Mutating a nanobody against a ParB/Sulfiredoxin domain-containing protein

The target was a ParB/Sulfiredoxin domain-containing protein from Rhodospirillales.

Target sequence, possibly a single domain: MGIRLEERDLLDVAVEHGLKDYPFWAGAERRITDADIDRALAEERLIAPDDNRDPNTPMSAEEHAARVAWLVRHGDFRRMNLVFRNGRLCDGNHRFAACLYAGIERIRCVFMETDTVQAAAAA

Starting nanobody, numbered sequentially rather than by an antibody scheme: QVQLVESGGGLVQAGGSLRLSCAASGSTLSDSLVGWYRQAPGKQRELVATIRSVPVINYADSVKGRFTISRDNAKNTVYLQMNSLKPEDTAVYYCRHLPKGSLLGPSYWGQGTQVTVSS

Predicted starting complex, target first:
């Protein structure tokens, strides 16, 4: 498994990986918007990333927005990573959303690839 | 065509104050994210403060309590009031406009205004 660490322009890495909007989380009823995050921050509805949750109850769009709002308020963007495995964002969807919302220009990225993906991309 | 013009930079002694302005033409700032960013010599550009179309304002920890961002919609202008300035605040300050609904659309930058804080 090849691992690369790079600091990247957020919008460039988003375009390169087909990230065109806030993430759409499975089980949520809709995609979050700027207004959802605005509202969560204004109402002080913040859900920490390590909050215990029932894995059988999907988070709502409002709950996802509240987690993004927590990251905007309390996260340290200099220490955040986005993790891509074989060209897909596999960790950091809330962090990506927080960076977009906050206007963060650059972000640390971890790229993890297997040998079979590299051979196919060369074609 | 969107243009952003920063003004209000200059030389000031530590402990002093400056007010930066970002005047926009070609786009309405009232419905968008507007941010102030700064870049000191040899450092990466960093976010200082943002204001959105709702009254949601965020500051970098290093400037909280000293800097205030505000907006005058009638003048299509965003301000950064900088108080209790420190030599560490020395940088070129840039205004950035991200129009509503433009997550991966264009963002616009001003040319920057120099702020120099002498000790």
């Amino acid at each position: 498994m090849g691992i690369r660490l790079e600091e990247r322009d957020l919008l460039d890495v988003a375009v390169e990986h087909g990230l065109k909007d806030y993430p759409f989380w499975a089980g949520a009823e809709r995609r979050i918007t700027d207004a959802d995050i605005d509202r969560a921050l204004a109402e002080e509805r913040l859900i920490a990333p390590d909050d215990n949750r029932d894995p059988n109850t999907p988070m709502s769009a409002e709950e996802h927005a509240a987690r993004v709002a927590w990251l905007v308020r309390h996260g340290d963007f200099r220490r955040m990573n986005l993790v891509f495995r074989n060209g897909r964002l596999c960790d950091g969807n809330h962090r990506f959303a927080a960076c977009l919302y906050a206007g963060i220009e650059r972000i640390r990225c971890v790229f993890m690839e297997t040998d079979t993906v590299q051979a196919a991309a060369a074609a | 065509q969107v243009q952003l013009v920063e003004s209000g930079g200059g030389l000031v002694q530590a402990g002093g104050s400056l007010r930066l302005s970002c005047a926009a033409s070609g786009s309405t700032l009232s419905d968008s994210l507007v941010g102030w960013y700064r870049q000191a010599p040899g450092k990466q550009r960093e976010l200082v403060a943002t204001i959105r179309s709702v009254p949601v304002i965020n500051y970098a920890d290093s400037v909280k309590g000293r800097f205030t961002i505000s907006r005058d919609n009638a003048k299509n202008t965003v301000y950064l009031q900088m108080n209790s300035l420190k030599p560490e605040d020395t940088a070129v300050y840039y205004c950035r406009h991200l129009p509503k609904g433009s997550l991966l659309g264009p963002s616009y930058w001003g040319q920057g205004t120099q702020v120099t804080v002498s000790s």

Nothing was measured in a lab: every structure was predicted, and each mutation's effect was judged from the computed interface.

The first variant, R96H, ranked worse than the starting design, which remained the reference. Arg96, in the binder's CDR3, had formed a hydrogen bond to the backbone of target Gly103. Histidine is shorter and may have been unable to reach that loop, though the variant's pose was too uncertain to confirm this.

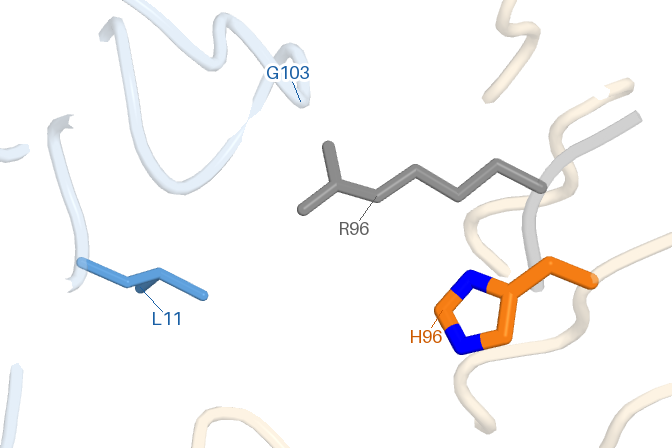
R96H beside target Leu11 and Gly103, with the old side chain in gray, the new one in orange and target residues in blue. These views use one predicted model apiece and draw its polar contacts as dashes; the text counts only contacts that most of the models share.

L103F + L104D, also in CDR3, was disfavored by the calculation. In the reference, binder Leu103 rested against target Asp21 and Tyr22, and binder Leu104 against target Lys20. Neither replacement could be placed reliably. A bulky ring or a charge in place of leucine could each have disturbed this packing, and their effects could not be separated.

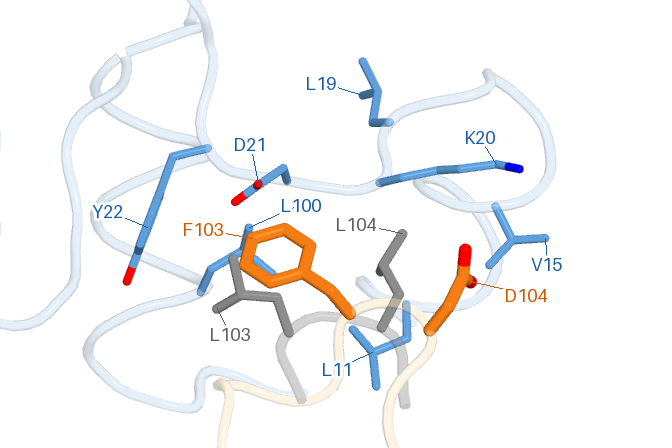
L103F + L104D with nearby target residues, including Lys20, Asp21 and Tyr22.

R52W + R96L ranked far worse. Arg52, in the binder's CDR2, had formed salt bridges with target Asp34 and Asp38, while lying against target Tyr101 and hydrogen bonding to its backbone. The variant gave no dependable pose, but tryptophan cannot form salt bridges, and a leucine side chain cannot replace the hydrogen bond of binder Arg96. Either loss may have contributed.

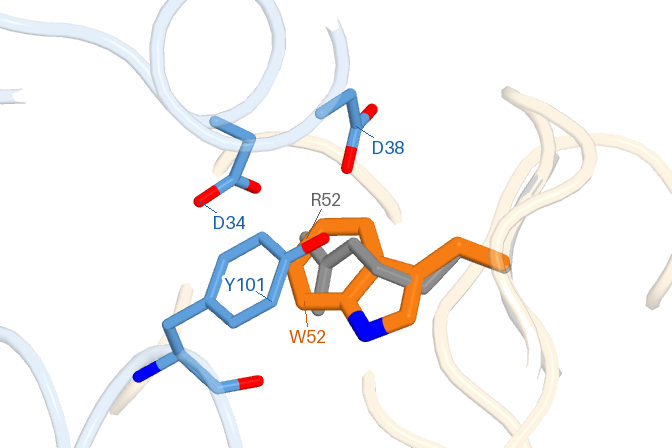
R52W laid onto the reference pose, near target Asp34, Asp38 and Tyr101.

With V56R in CDR2, the design ranked worse. Binder Val56 had sat against Asp38 and Leu41 on a target helix. An arginine near an aspartate might suggest a new salt bridge, but no trustworthy pose emerged to show one. The site may have suited a compact side chain better than a long, charged one.

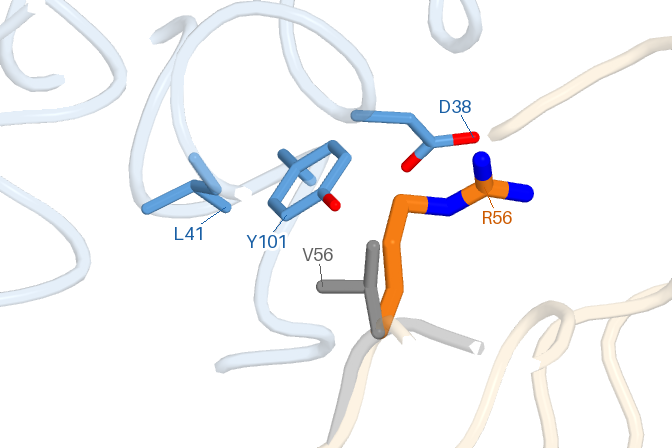
V56R overlaid on the reference pose, with target Asp38, Leu41 and Tyr101.

The calculation strongly disfavored R52S + L104D. Serine removed the charge that binder Arg52 had offered target Asp34 and Asp38, while aspartate replaced the leucine that lay against target Lys20. The new contacts could not be established. Both large setbacks so far had included the loss of Arg52, although neither had tested it alone.

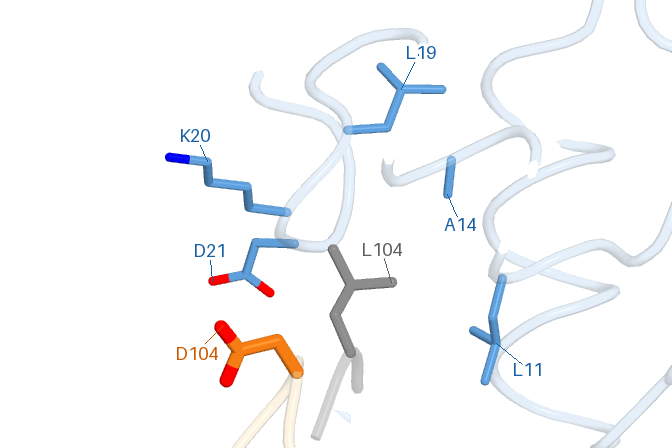
L104D superimposed on the reference pose, near target Leu11, Ala14, Leu19, Lys20 and Asp21.

V56L ranked worse, so the starting design was still the reference. Leucine kept the nonpolar character of the valine facing target Asp38 and Leu41, yet its placement was uncertain. Since a charged and a nonpolar replacement had both been disfavored, size or shape was the likelier problem: each is longer than valine and lacks its branch next to the backbone.

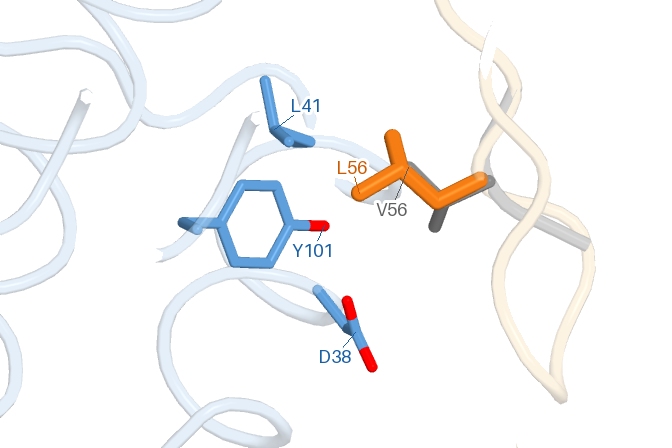
V56L laid onto the reference pose, beside target Asp38, Leu41 and Tyr101.

L33F + L104Y ranked about level with the reference and was not kept. In the binder's CDR1, Leu33 had only grazed target Tyr101, Ala102 and Gly103, whereas Phe33 settled against the latter two. Binder Tyr104 leaned on target Lys20, just as leucine had. In the framework, Tyr37 gained packing against target Glu105, and Gln44 lost its hydrogen bond to target Glu7. These gains and losses may have cancelled.

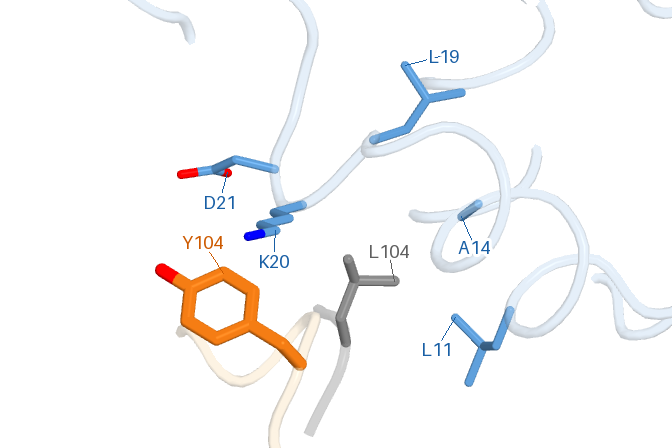
L104Y with target Leu11, Ala14, Leu19, Lys20 and Asp21.

N58I + L104F ranked better and became the reference. In CDR2, Asn58 had made only glancing contact with target Val72 and Tyr101, while Ile58 packed against both and against Ala102. Binder Phe104 kept the contact with target Lys20 and added Leu11, Ala14, Val15, Leu19, Asp21 and Leu100, a largely hydrophobic pocket between helices and a loop. Elsewhere, binder Leu47 met target Ile104, and binder Gln44 moved from target Glu7 to Arg106.

Both mutations plausibly helped by burying nonpolar surface, but neither could be credited alone. Tyrosine at binder position 104 had not engaged the pocket in this way, perhaps because its hydroxyl is costly to bury, although it had also come with a different partner mutation.

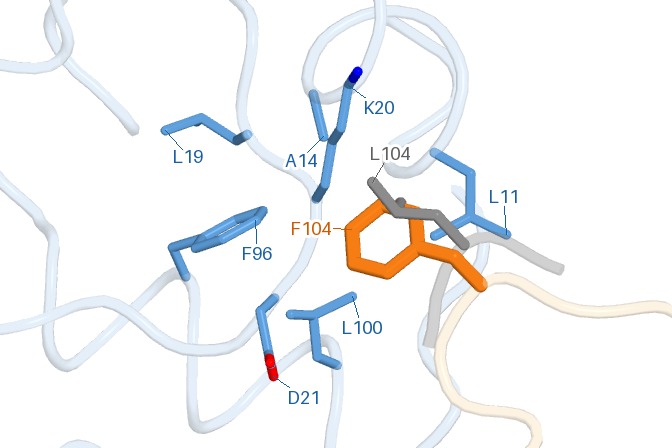
L104F among target residues including Leu11, Ala14, Leu19, Phe96 and Leu100.

L33F, now on its own, was favored by the calculation and carried forward. As before, the ring turned a marginal contact into packing against target Ala102 and Gly103, small residues that let a flat side chain approach the backbone. Binder Gln44 returned from target Arg106 to Glu7, and binder Asp61 no longer sat close to the similarly charged target Asp76. The added packing probably helped, and in the earlier double variant its benefit may have been masked by Tyr104 or by the different background.

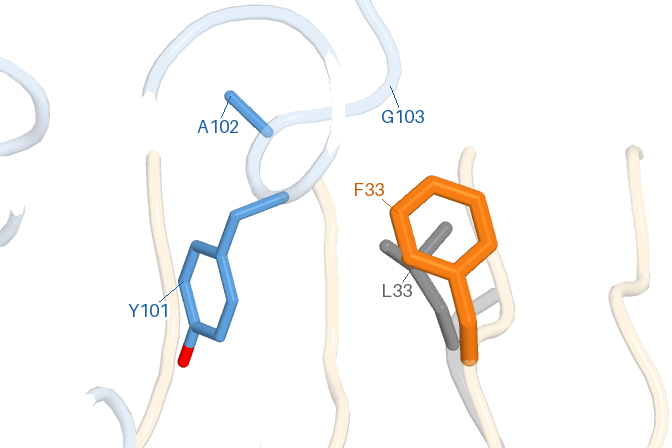
L33F next to target Tyr101, Ala102 and Gly103.

L103V left the ranking essentially unchanged, so leucine stayed. In this reference, binder Leu103 touched target Asp21, Tyr22 and Leu100, and valine retained the last two. The hydrogen bond from binder Gln44 to target Glu7 also disappeared. Neither that bond nor the contact of Leu103 with Asp21 seemed to matter much.

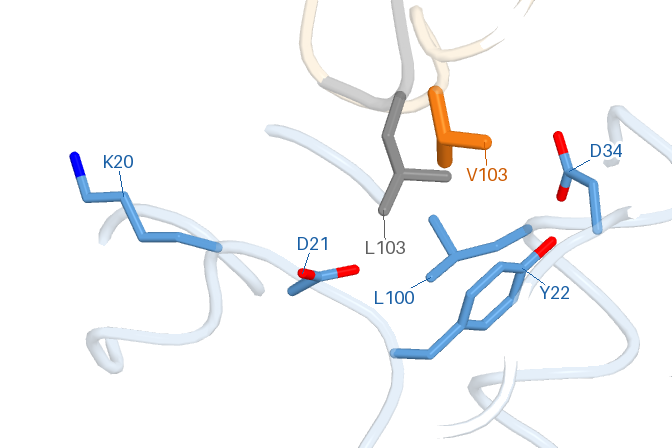
L103V with target residues including Asp21, Tyr22 and Leu100.

The CDR2 mutation I57T ranked better and joined the reference. Neither isoleucine nor threonine made a lasting contact with the target. The only gain was packing between binder Phe104 and target Val15, a contact seen earlier that had apparently lapsed. Threonine may have acted indirectly on the binder's conformation, but the contacts at this position did not explain the result.

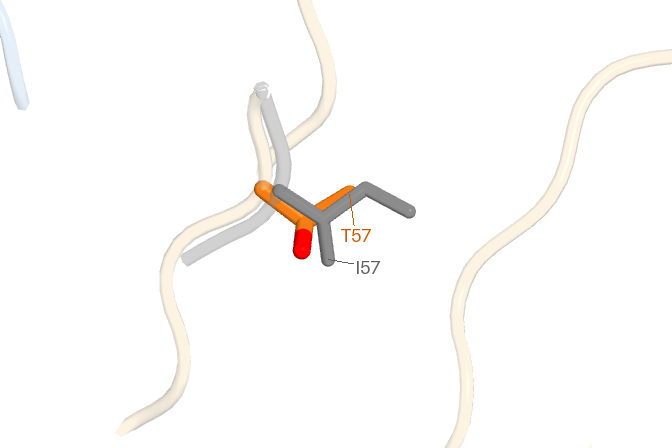
I57T, with no target residue close enough to draw.

L98Y, in CDR3, was disfavored and dropped. Binder Leu98 had no steady partner on the target, and the larger tyrosine merely brushed target Leu11. Binder Leu47 also gained packing against target Ala102. Nothing in these contacts accounted for the decline, which showed that touching more of the target did not guarantee a better ranking.

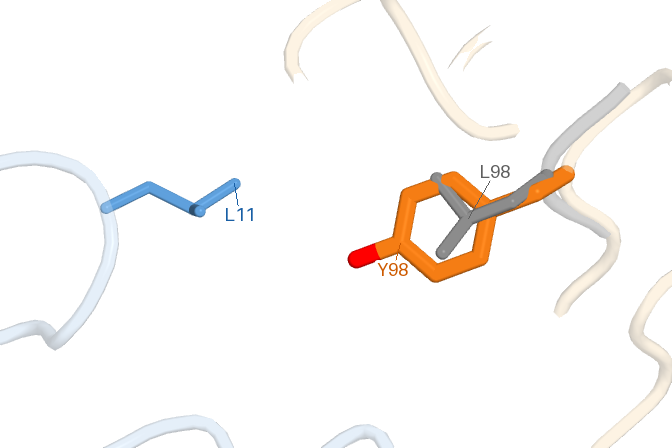
L98Y near target Leu11.

D31N made no appreciable difference to the ranking and was not adopted. This CDR1 position had no consistent target contact as either aspartate or asparagine, so removing its negative charge probably had little bearing on the interface.

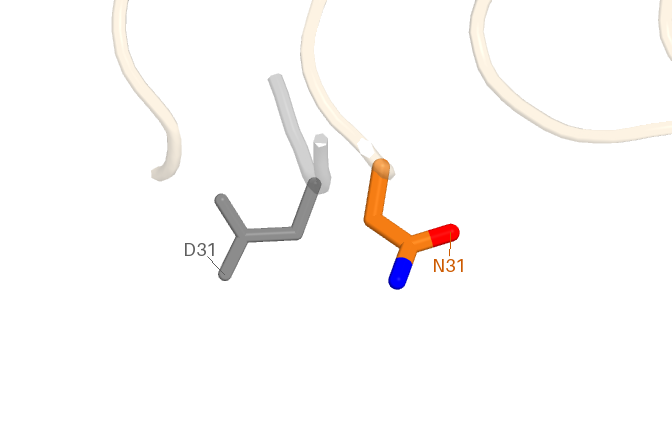
D31N, with no target residue near enough to be shown.

R52K ranked far worse. In the reference, binder Arg52 formed a salt bridge with target Asp34, lay against Tyr101 and donated a hydrogen bond to the Tyr101 backbone. Lysine preserved the salt bridge and the packing but lost the backbone bond. Positive charge alone therefore appeared insufficient. Arginine's broad guanidinium group can span partners that lysine's single amino group may not reach together.

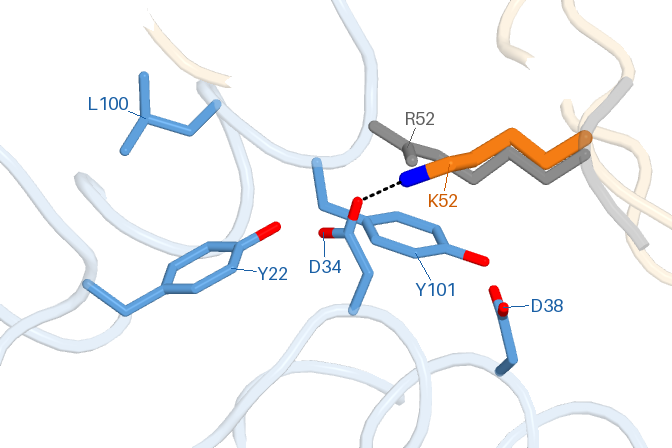
R52K with target residues including Asp34, Asp38 and Tyr101.

Tried again on the current reference, R96H was strongly disfavored. The hydrogen bond from binder Arg96 to the backbone of target Gly103 vanished, and histidine found no stable contact in its place. This supported the idea that the position needed arginine's reach, and the gains made elsewhere had not made it dispensable.

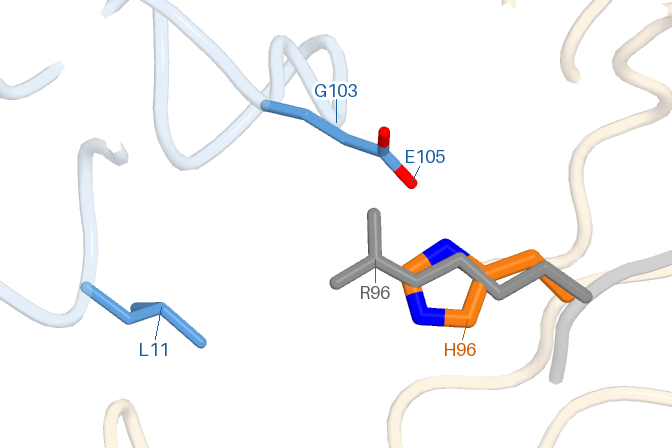
R96H with target Leu11, Gly103 and Glu105.

I58V + F104K ranked far worse. The smaller Val58 still touched target Val72 but lost Tyr101 and Ala102, and Lys104 kept none of phenylalanine's pocket contacts. Binder Leu103 shifted from target Tyr22 to Lys20, and binder Tyr37 lost its packing against target Glu105. A charged side chain is a poor match for a hydrophobic pocket, but both mutations removed contacts, so the decline could not be assigned to one.

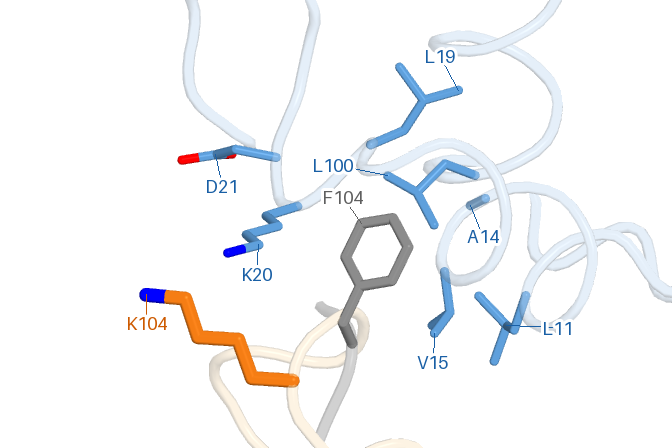
F104K with target residues including Leu11, Ala14, Val15, Leu19 and Leu100.

F104S was heavily disfavored by the calculation, leaving the reference unchanged. Small, polar serine made no persistent contact with the target, and binder Leu103 again traded target Tyr22 for Lys20. This variant isolated position 104, suggesting that the phenyl ring both filled the pocket and helped position its neighbor in CDR3.

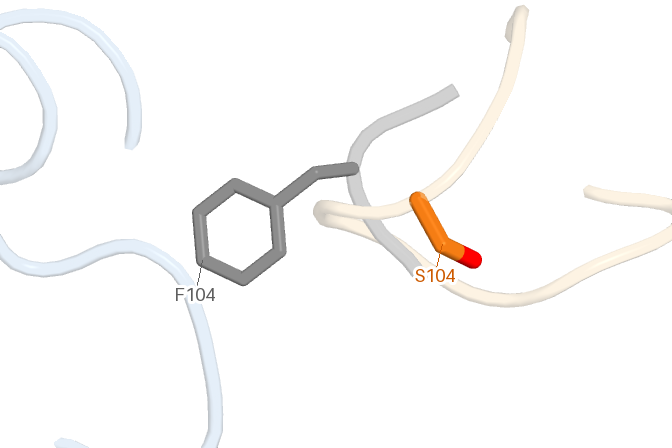
F104S with the reference binder laid onto the new pose and no target residue close enough to draw.

The best design overall carried L33F + I57T + N58I + L104F. It ranked far better than the starting nanobody, and its interface was predicted with confidence.

Final sequence: QVQLVESGGGLVQAGGSLRLSCAASGSTLSDSFVGWYRQAPGKQRELVATIRSVPVTIYADSVKGRFTISRDNAKNTVYLQMNSLKPEDTAVYYCRHLPKGSLFGPSYWGQGTQVTVSS

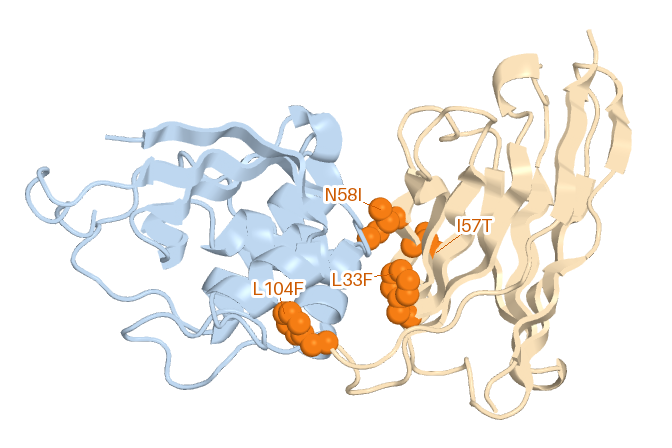
The whole final complex, with the target in pale blue, the binder in pale orange and the side chains changed from the start as orange spheres.

For this target, the predictions favored two binder arginines combined with closely fitted nonpolar side chains. Arg52 linked target Asp34 and the Tyr101 backbone, Arg96 reached the backbone of target Gly103, and Phe104 filled the pocket lined by target Leu11, Ala14, Val15, Leu19 and Leu100. A single mutation at any of these three positions was enough to make the best design rank far worse.

Around them, the calculation favored Phe33 over target Ala102 and Gly103, a compact Val56 against target Asp38 and Leu41, and Thr57 for reasons that remained unclear. Ile58 covered target Val72, Tyr101 and Ala102, though it was never tested alone, and position 103 accepted leucine or valine. The unmutated framework also took part, with Tyr37 bonding to the backbone of target Gly103, Arg45 forming a salt bridge with target Glu105, and Trp109 lying against that same glutamate.

The predictions argued against lysine at binder position 52, histidine at 96, longer side chains at 56, tyrosine at 98, and small polar or charged residues at 104.